Interviewer: Which two sequences do we start from?

Designer: The target is a DUF551 domain-containing protein from Acinetobacter, and the binder is a 69-residue minibinder.

Target sequence: MTDLNKEREEFESDLADHLIERDSNGFYLNDEIQNYWEKHLLKVQIKVLKAELEKAKAQAVPEWISVEDCLPDEGDLVLGISKTKLAKFNVYQVVALDEFEECEINYWMPLPTVPSESGAEG

Starting binder sequence: EDEIVRRYFRLLSRYGFEREGLDIELFYRKAREAFGPEIARNILRNFASGSVSAERFRKNIRRILERYQ

Structure prediction before any mutation:
């Protein structure tokens, strides 16, 4: 909320006093400085939105897939859930398709990508 | 939460997984990063409670460690 004031102070910190003069509406008198300021704000907004996007991607709740709707490809490893009458909690197993019946898998999800493994993808 | 996980580590140390090259603590960290703390903790609980056999649990560990190297 008040980040804009902090960003303006940093933007102006390297500029001469006559370059940071502003009119009564708040616009810099120097058109080139005004353009740089507007670009600076856009860059800050892009950084914030990228950070929020990455946070949302990391916090996304995995959607469990019912084996009745869809099955994974053969050979792919997935995280499977079985819920037996004897266990009142989910039993999680890392399984391939040919193990679903033995392990009584009811739902599954793909194994997610983590930042340390992907690096640039996030 | 960390104390519960330490109790699982202590229990699991009796089964010699480290002698088989299976680092349970590393597995837990990888699973926590990939699936979140609740699922990771439950994978340990599934073995500790007897819901998953030792053979199946070793597969789970090995697969996660290899997938998330």
């Amino acid at each position: 909320m008040t980040d804009l004031n902090k960003e303006r102070e940093e933007f102006e910190s390297d500029l001469a006093d006559h370059l940071i003069e502003r009119d009564s509406n708040g616009f810099y008198l120097n058109d080139e400085i005004q353009n740089y300021w507007e670009k600076h704000l856009l860059k800050v907004q892009i950084k914030v939105l990228k950070a929020e996007l990455e946070k949302a991607k990391a916090q996304a709740v995995p959607e469990w897939i019912s084996v009745e709707d869809c099955l994974p490809d053969e050979g792919d490893l997935v995280l499977g859930i079985s819920k037996t009458k004897l266990a009142k909690f989910n039993v999680y197993q890392v399984v391939a398709l040919d193990e679903f019946e033995e392990c009584e898998i009811n739902y599954w999800m793909p194994l997610p990508t983590v930042p340390s493994e992907s690096g640039a993808e996030g | 939460e960390d104390e519960i996980v330490r109790r699982y580590f202590r229990l699991l140390s009796r089964y010699g997984f480290e002698r088989e090259g299976l680092d349970i603590e590393l597995f837990y960290r990888k699973a926590r990063e990939a699936f979140g703390p609740e699922i990771a903790r439950n994978i340990l609980r599934n073995f500790a409670s007897g819901s998953v056999s030792a053979e199946r649990f070793r597969k789970n560990i090995r697969r996660i460690l290899e997938r998330y190297q």

Interviewer: Where on the target does the binder sit?

Designer: It covers a mostly greasy patch. Target residues L79 and V91 to V95 lie in strands, with F89, N90, L111, P112 and V114 in nearby loops. Beside them, a target helix presents the acidic residues E99 and E102. The binder meets this surface mainly with its second, third and fourth helices. Both the structures and the verdicts here come from computation on modelled interfaces, not from laboratory measurement.

Interviewer: Does the binder bind the target better with S51→G and N60→T?

Designer: Yes, better, by prediction, so both replacements carry forward. S51, in a loop, only grazes A87, F89 and V91, and G51 keeps just a light touch on V91. On helix 4, N60 rests on Q93 and hydrogen-bonds to the backbone of V94. T60 keeps that bond and rests on V94 instead. Threonine's methyl group probably suits the valine, but the two replacements aren't separated.

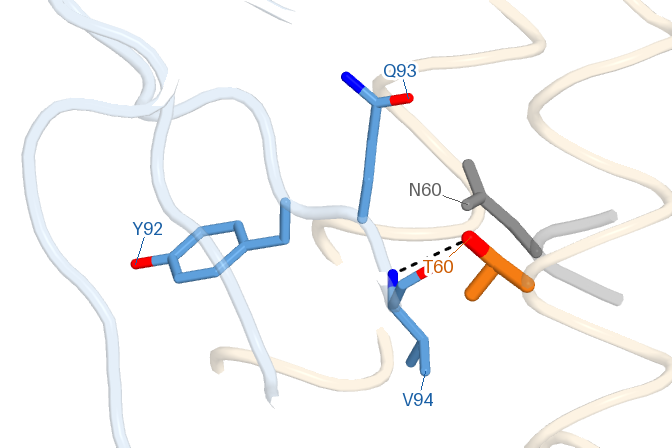
N60→T in close-up, with the old side chain gray, the new one orange, and target residues Y92, Q93 and V94 blue. Each close-up shows one of several predicted models, with close polar atoms joined by dashes; the text counts only contacts that most of the models share.

Interviewer: Do N46→L and R67→K reduce the binder's affinity for the target?

Designer: Yes, they are predicted to reduce it, and the incumbent stays. On helix 3, N46 hydrogen-bonds to the backbone of N90 and Y92 while resting on V91. L46 touches F89 and V91 but has no polar group to make those bonds, which likely costs something. On helix 4, K67 still lies on L111 but loses R67's hydrogen bonds to the backbone of L111 and P112.

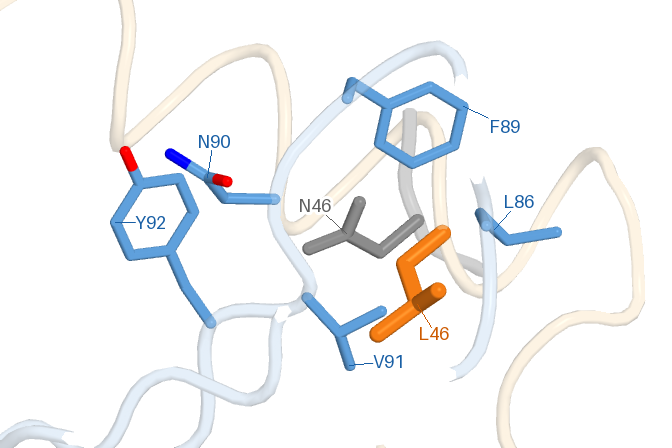
N46→L in close-up, with target residues L86, F89, N90, V91 and Y92.

Interviewer: Evaluate how L12→I and I64→V affect this binder compared with the incumbent.

Designer: The variant probably matches the incumbent, so neither replacement is adopted. Residue 12, on helix 1, has no steady contact with the target in either form. I64, on helix 4, rests on V94, and the smaller V64 touches it only lightly. R67's backbone hydrogen bonds also drop out of the model, yet the prediction hardly moves, and the contacts don't say why.

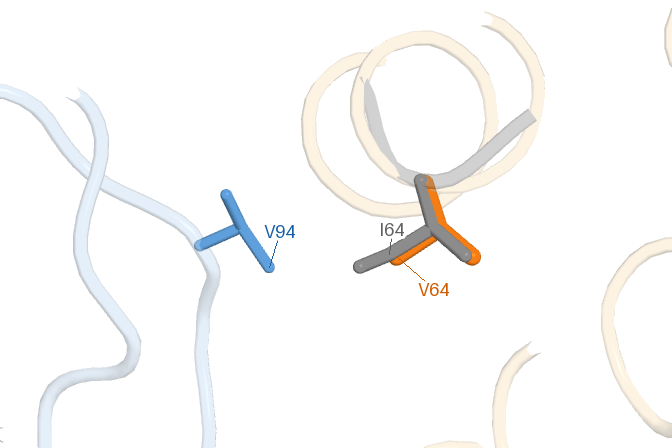
I64→V in close-up, with target residue V94.

Interviewer: Is the interaction with the target likely to be reinforced by E33→R, A48→V, T60→N and R67→H?

Designer: No, it is likely undermined, and the incumbent stays. On helix 2, E33 rests on V114 and hydrogen-bonds to S116. R33 keeps V114 and gains a salt bridge with the target's E117. V48 is as far from the target as A48. N60 returns to Q93 and keeps its bond to V94's backbone. H67 still touches L111 but loses both backbone hydrogen bonds of R67, a plausible part of the cost, though four replacements arrive together.

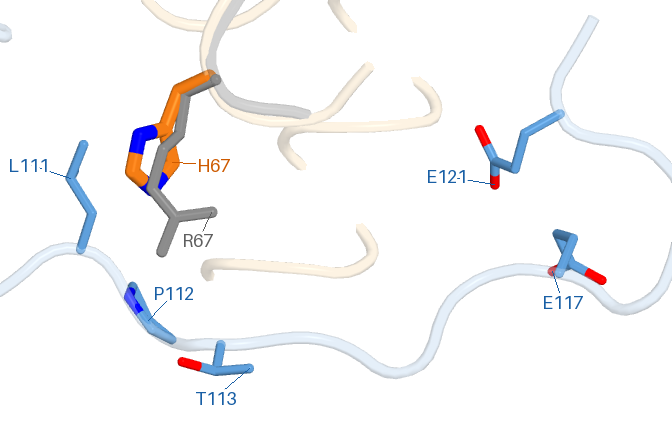
R67→H in close-up, with target residues L111, P112, T113, E117 and E121.

Interviewer: If the binder carried L12→I, E33→R, S49→E and I64→V, would its binding to the target get stronger?

Designer: Yes, it is predicted to get stronger, and all four carry forward. R33 again rests on V114 and pairs with E117; opposite charges make that a sensible match. S49, on helix 3, has no steady contact, while E49 lightly touches F89. I12 and V64 came out level as a pair earlier, so the gain more likely involves R33, E49 or both. Nothing here separates those two.

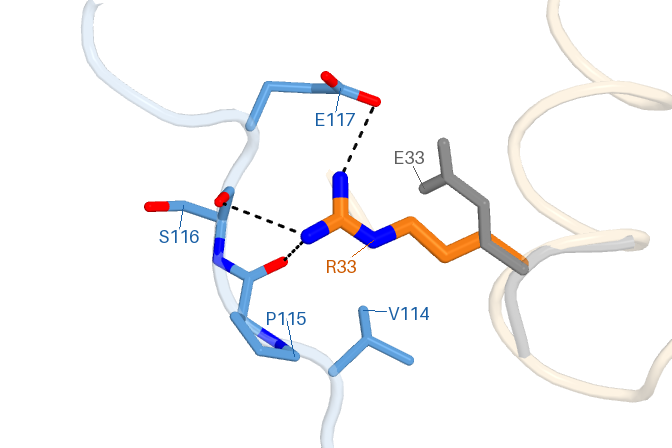
E33→R in close-up, with target residues V114, P115, S116 and E117.

Interviewer: Does the binder bind the target better with N42→D and R63→Y?

Designer: No, much worse, by prediction, and the incumbent stays. On helix 4, R63 lies over L77 and V94, hydrogen-bonds to V94's backbone and forms a salt bridge with E99. Y63 keeps the greasy contacts but loses the other two. It has no positive charge to offer E99, which probably hurts. D42, on helix 3, still rests on Y92, as N42 does. R33 also loses V114 in this model.

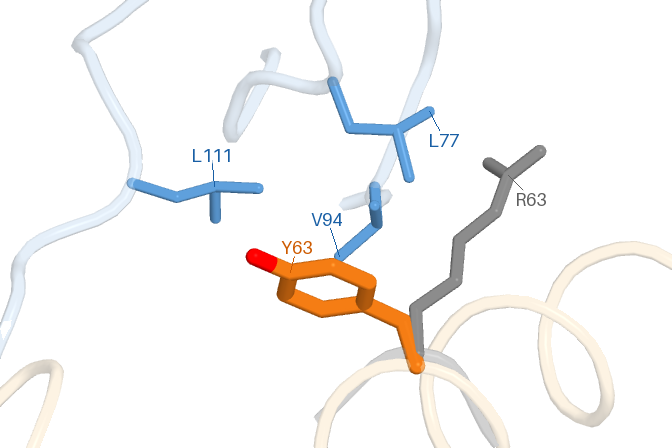
R63→Y in close-up, with the old binder laid onto the new pose and target residues L77, V94 and L111.

Interviewer: Do R56→K and Y68→F reduce the binder's affinity for the target?

Designer: Yes, they are predicted to reduce it, and the incumbent stays. R56, on helix 4, hydrogen-bonds to Q93, pairs with E99 and touches C103. K56 rests on Q93, E102 and C103, but the model shows neither the hydrogen bond nor the salt bridge. Near the binder's end, F68 keeps Y68's contacts with P112 and V114. Without the hydroxyl, though, it cannot keep the hydrogen bond to P112's backbone. The blame can't be divided between them.

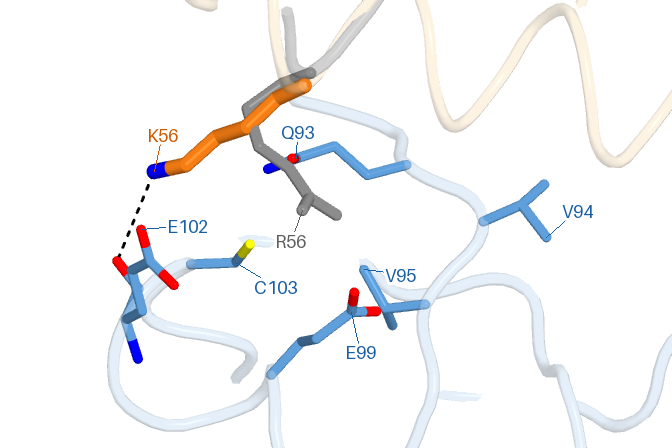
R56→K in close-up, with target residues Q93, V94, V95, E99, E102 and C103.

Interviewer: Evaluate how R33→Y, R45→I, R63→E and Y68→E affect this binder compared with the incumbent.

Designer: It probably underperforms the incumbent by a wide margin, so nothing is adopted. The model finds no placement it can trust, so the new contacts can't be read. What is at stake is clear: R33's pairing with E117, R45's contact with F89, R63's hold on V94 and E99, and Y68's on P112 and V114. E63 would put a negative charge where R63 meets the target's E99, and repulsion there is a likely contributor.

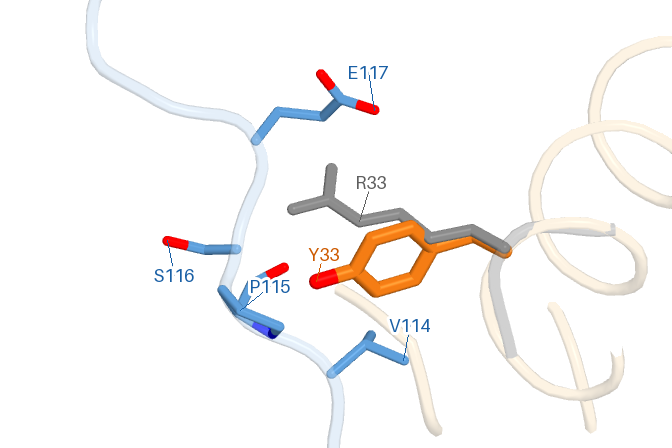
R33→Y in close-up, with the variant laid onto the earlier design's pose and target residues V114, P115, S116 and E117.

Interviewer: Is the interaction with the target likely to be reinforced by R33→K, R45→W, N46→L and Y68→V?

Designer: No, it is likely undermined, and badly; the incumbent stays. The whole pose shifts. K33 only grazes V114 and loses the E117 salt bridge, W45 moves from F89 to V91, and L46 touches Q93 without N46's backbone hydrogen bonds. V68 has no steady contact at all. It is smaller than tyrosine and lacks the hydroxyl, which may help explain the loss. A few new contacts appear, including I39 on P112, but they don't seem to compensate.

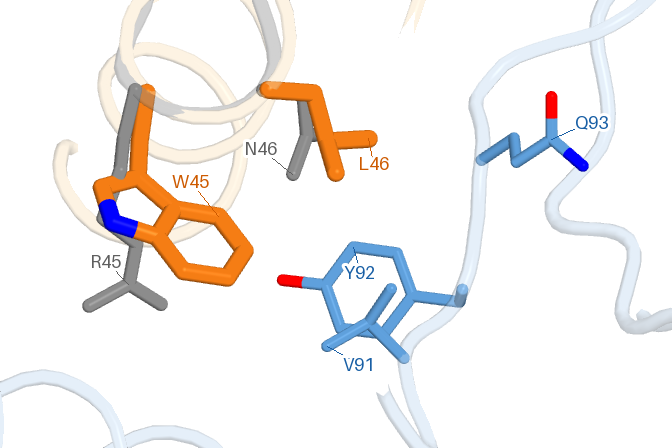
N46→L and R45→W in close-up, with the old binder laid onto the new pose and target residues V91, Y92 and Q93.

Interviewer: If the binder carried K59→H and R67→L, would its binding to the target get stronger?

Designer: No, it is expected to weaken instead, and the incumbent stays. Both positions are on helix 4. K59 forms a salt bridge with E99, while H59 has no steady contact. R67 rests on L111 and hydrogen-bonds to P112's backbone; L67 turns to L77 and has no polar group to replace that bond. Losing polar and charged contacts at both places probably matters, though the shares are unknown.

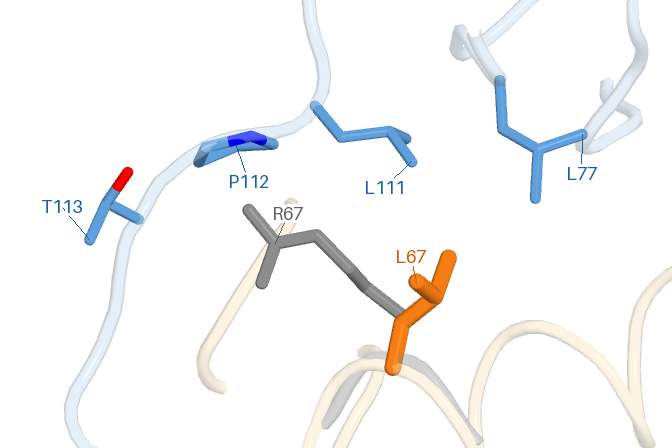
R67→L in close-up, with target residues L77, L111, P112 and T113.

Interviewer: Does the binder bind the target better with E1→S and L11→Y?

Designer: Yes, better, by prediction, and both carry forward. Residue 1 sits in the loop at the start of the chain and residue 11 on helix 1. Neither has a steady contact with the target, before or after, so the contacts don't explain the gain. An effect within the binder itself is possible, but nothing here shows it.

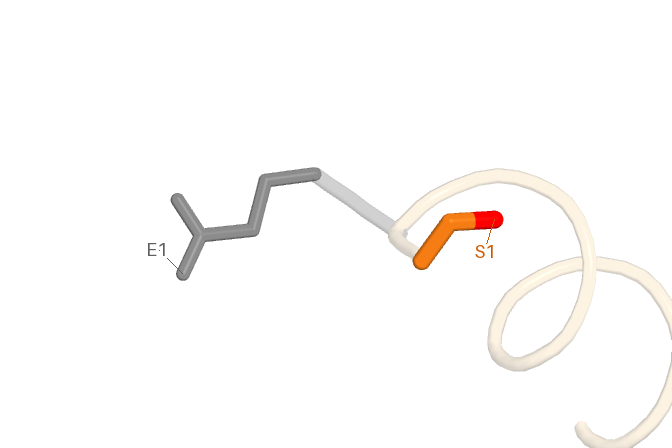
E1→S in close-up, with the old binder laid onto the new pose and no target residue near enough to be drawn.

Interviewer: Do R14→S and I43→M reduce the binder's affinity for the target?

Designer: No, they are predicted to leave it about as it is, and the incumbent stays. Residue 14, on helix 1, doesn't steadily touch the target in either form. On helix 3, I43 rests on Y92, and so does M43. Both side chains are nonpolar and fairly large, which probably makes the exchange easy to absorb.

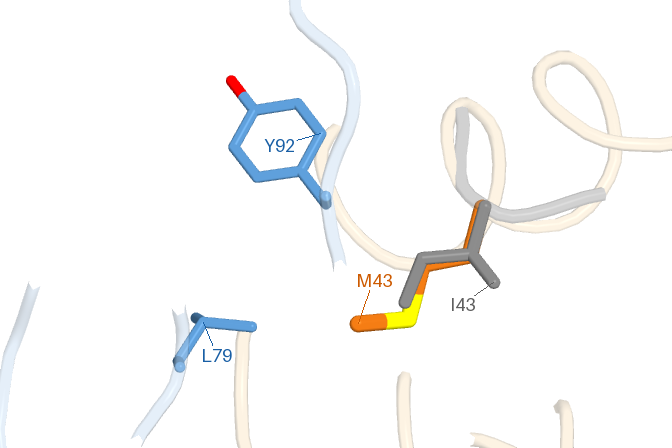
I43→M in close-up, with target residues L79 and Y92.

Interviewer: Evaluate how I39→V, N42→H, E49→F and Y68→E affect this binder compared with the incumbent.

Designer: It probably underperforms the incumbent by a wide margin, and nothing is adopted. Again the model offers no reliable placement. The incumbent has I39 on L79 and Y92, N42 on Y92, E49 on F89, and Y68 on P112 and V114 with a hydrogen bond to P112's backbone. E68 swaps an aromatic ring for a charge beside greasy residues, a likely liability, but the four replacements can't be told apart.

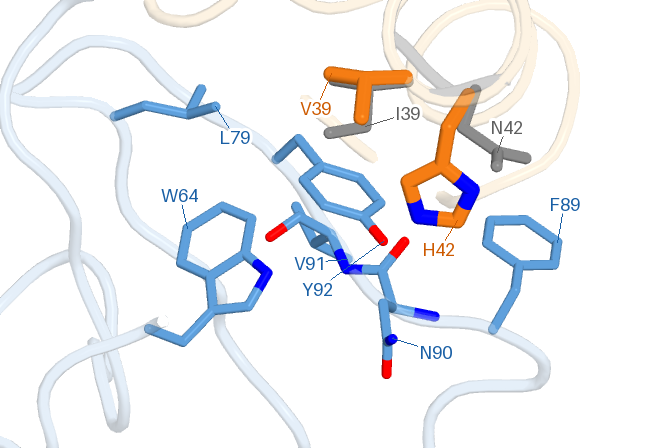
I39→V and N42→H in close-up, with the variant laid onto the earlier design's pose and target residues W64, L79, F89, N90, V91 and Y92.

Interviewer: Is the interaction with the target likely to be reinforced by D2→E and R14→S?

Designer: No, it is likely left as is, and the incumbent stays. Both positions are on helix 1, and neither has a steady contact with the target in either form. D2→E also keeps the negative charge. With no interface contact altered, a level prediction is unsurprising.

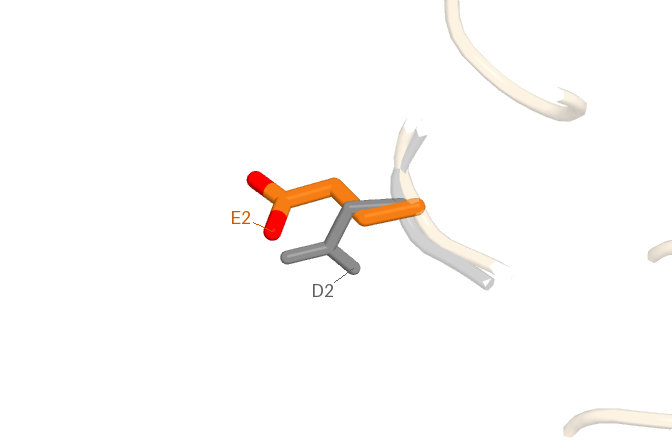
D2→E in close-up, with no target residue near enough to be drawn.

Interviewer: If the binder carried N42→E, G51→A, T60→N and I61→M, would its binding to the target get stronger?

Designer: No, binding is expected to stay about the same, and the incumbent stays. E42 still rests on Y92. A51 gains a contact with F89 where G51 only grazed V91. N60 trades T60's contact with V94 for one with Q93, keeping the hydrogen bond to V94's backbone. Residue 61 has no steady contact either way. The main contacts survive, which fits the result, although small effects could be cancelling out.

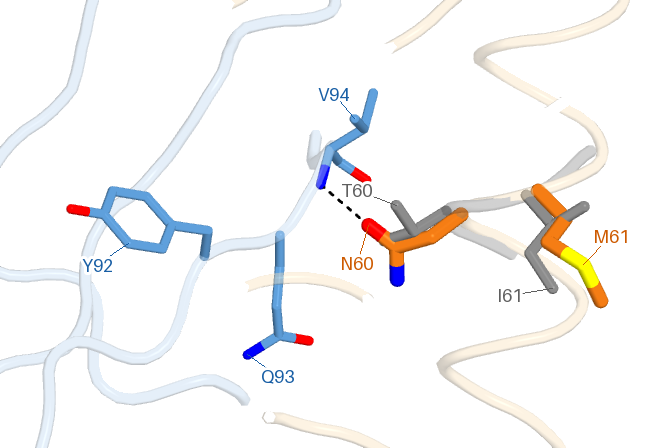
T60→N and I61→M in close-up, with target residues Y92, Q93 and V94.

Interviewer: Does the binder bind the target better with R33→M, I39→T, R56→E and Y68→H?

Designer: No, far worse, by prediction, and the incumbent stays. No dependable placement emerges. In the incumbent, R33 now rests on V114 and hydrogen-bonds to P115's backbone, I39 covers L79 and Y92, R56 pairs with E99, and Y68 holds P112 and V114. E56 would set a negative charge against E99, so repulsion is a likely part of the trouble. The other three replacements may share it.

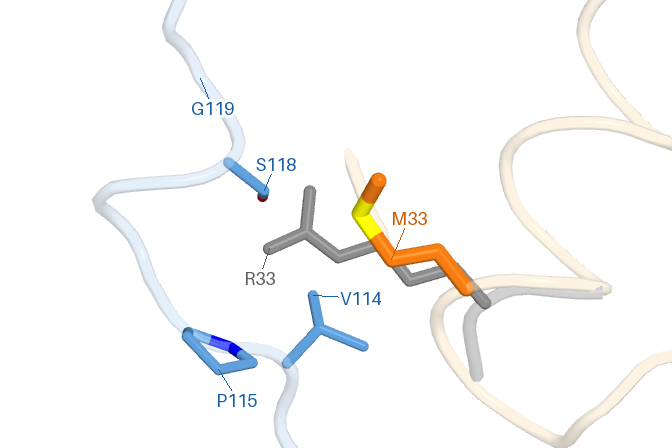
R33→M in close-up, with the variant laid onto the earlier design's pose and target residues V114, P115, S118 and G119.

Interviewer: Do R33→P, A34→D, R56→K and R67→T reduce the binder's affinity for the target?

Designer: Yes, they are predicted to reduce it severely, and the incumbent stays. Once more there is no placement to trust. R33 and A34 are on helix 2, where A34 lightly touches P112 and V114. R56 and R67 are on helix 4, meeting E99 and L111 respectively. Proline tends to disrupt helices, so P33 is a reasonable suspect, but this variant can't convict it.

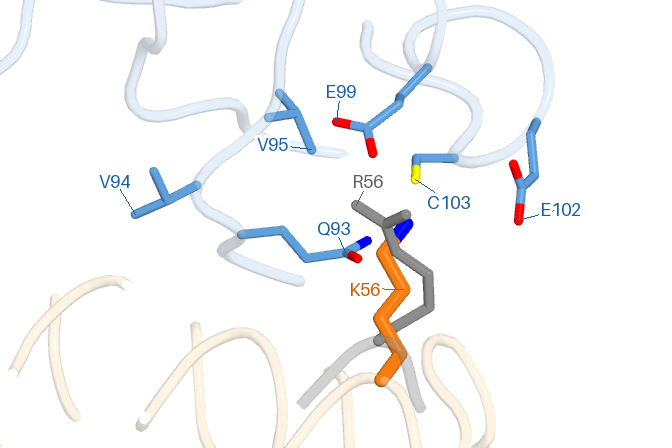
R56→K in close-up, with the variant laid onto the earlier design's pose and target residues Q93, V94, V95, E99, E102 and C103.

Interviewer: Evaluate how D2→E and I43→M affect this binder compared with the incumbent.

Designer: It probably matches the incumbent, which stays. E2 is as remote from the target as D2, and M43 rests on Y92 just as I43 does. One nonpolar side chain stands in for another, so the greasy contact likely survives at little cost.

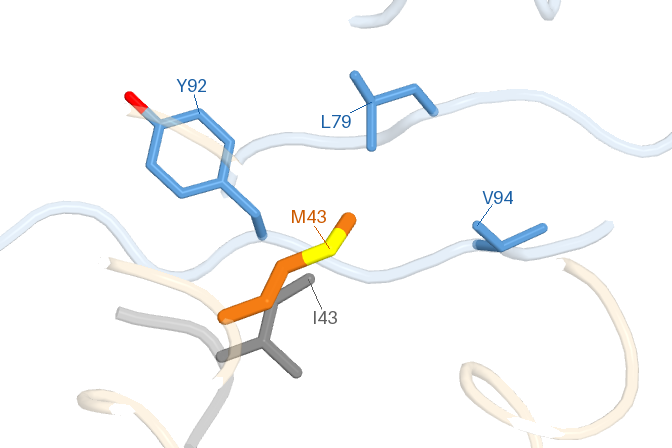
I43→M in close-up, with target residues L79, Y92 and V94.

Interviewer: Is the interaction with the target likely to be reinforced by F35→L, E49→D, R63→K and R67→V?

Designer: No, it is likely undermined, and the incumbent stays. On helix 2, F35 covers L79, L111 and P112, while L35 loses L111. D49, one carbon shorter than E49, only grazes F89. K63 keeps every contact R63 makes, and V67 still rests on L111. K59 loses its salt bridge with E99. The smaller, non-aromatic L35 may cover less greasy surface, but the blame remains shared.

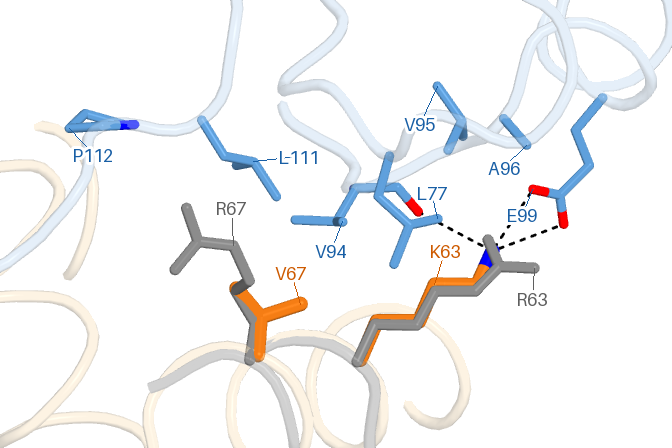
R63→K and R67→V in close-up, with target residues L77, V94, V95, A96, E99, L111 and P112.

Interviewer: So which design is the overall best?

Designer: The one carrying S51→G, N60→T, L12→I, E33→R, S49→E, I64→V, E1→S and L11→Y. It is predicted to bind far better than the start, with a confidently modelled interface.

Final binder sequence: SDEIVRRYFRYISRYGFEREGLDIELFYRKARRAFGPEIARNILRNFAEGGVSAERFRKTIRRVLERYQ

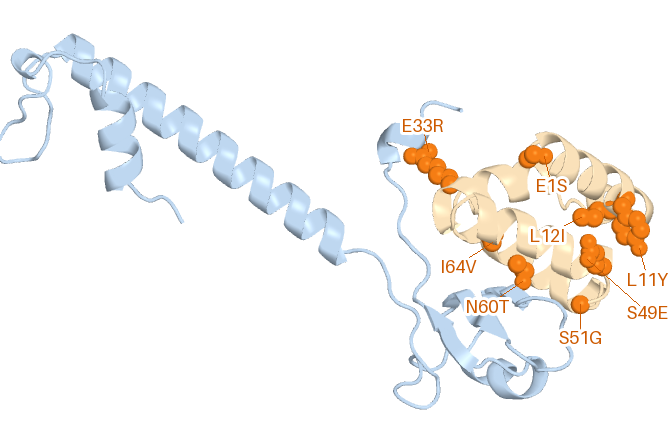
The whole final complex, with the target pale blue, the binder pale orange, and side chains that differ from the start shown as orange spheres.

Interviewer: What does this target want from a binder?

Designer: The predictions favor a greasy core with positive charge beside it. F35, I39 and I43 cover target residues L79, Y92, L111 and P112. Position 43 accepts methionine, while variants that change 35 or 39 all lose, always in company.

Around that core, N46 should stay polar to reach the backbone of N90 and Y92; both variants with leucine there fall behind. On helix 4, R56, K59 and R63 face the acidic E99. Keep them positive, and preferably keep the arginines: lysine at 56 or 63 appears only in losing variants, although K63 preserves its modelled contacts. R67 and Y68 look worth keeping too, since every variant that alters either one does worse. Tyrosine offers both a ring for P112 and V114 and a hydrogen bond to P112's backbone.

At position 33, arginine features in one gain and one loss, and every variant replacing it afterwards fails badly. E49 arrives with a gain, and its replacements lose, but none of these is tested alone.

Avoid acidic residues at 56 and 63, and be wary of proline at 33 or a charge at 68. There is more freedom at 2 and 14, which don't touch the target, and perhaps at 60, where threonine and asparagine both reach V94's backbone. Positions 1 and 11 are a reminder that a predicted gain can come without any contact to explain it.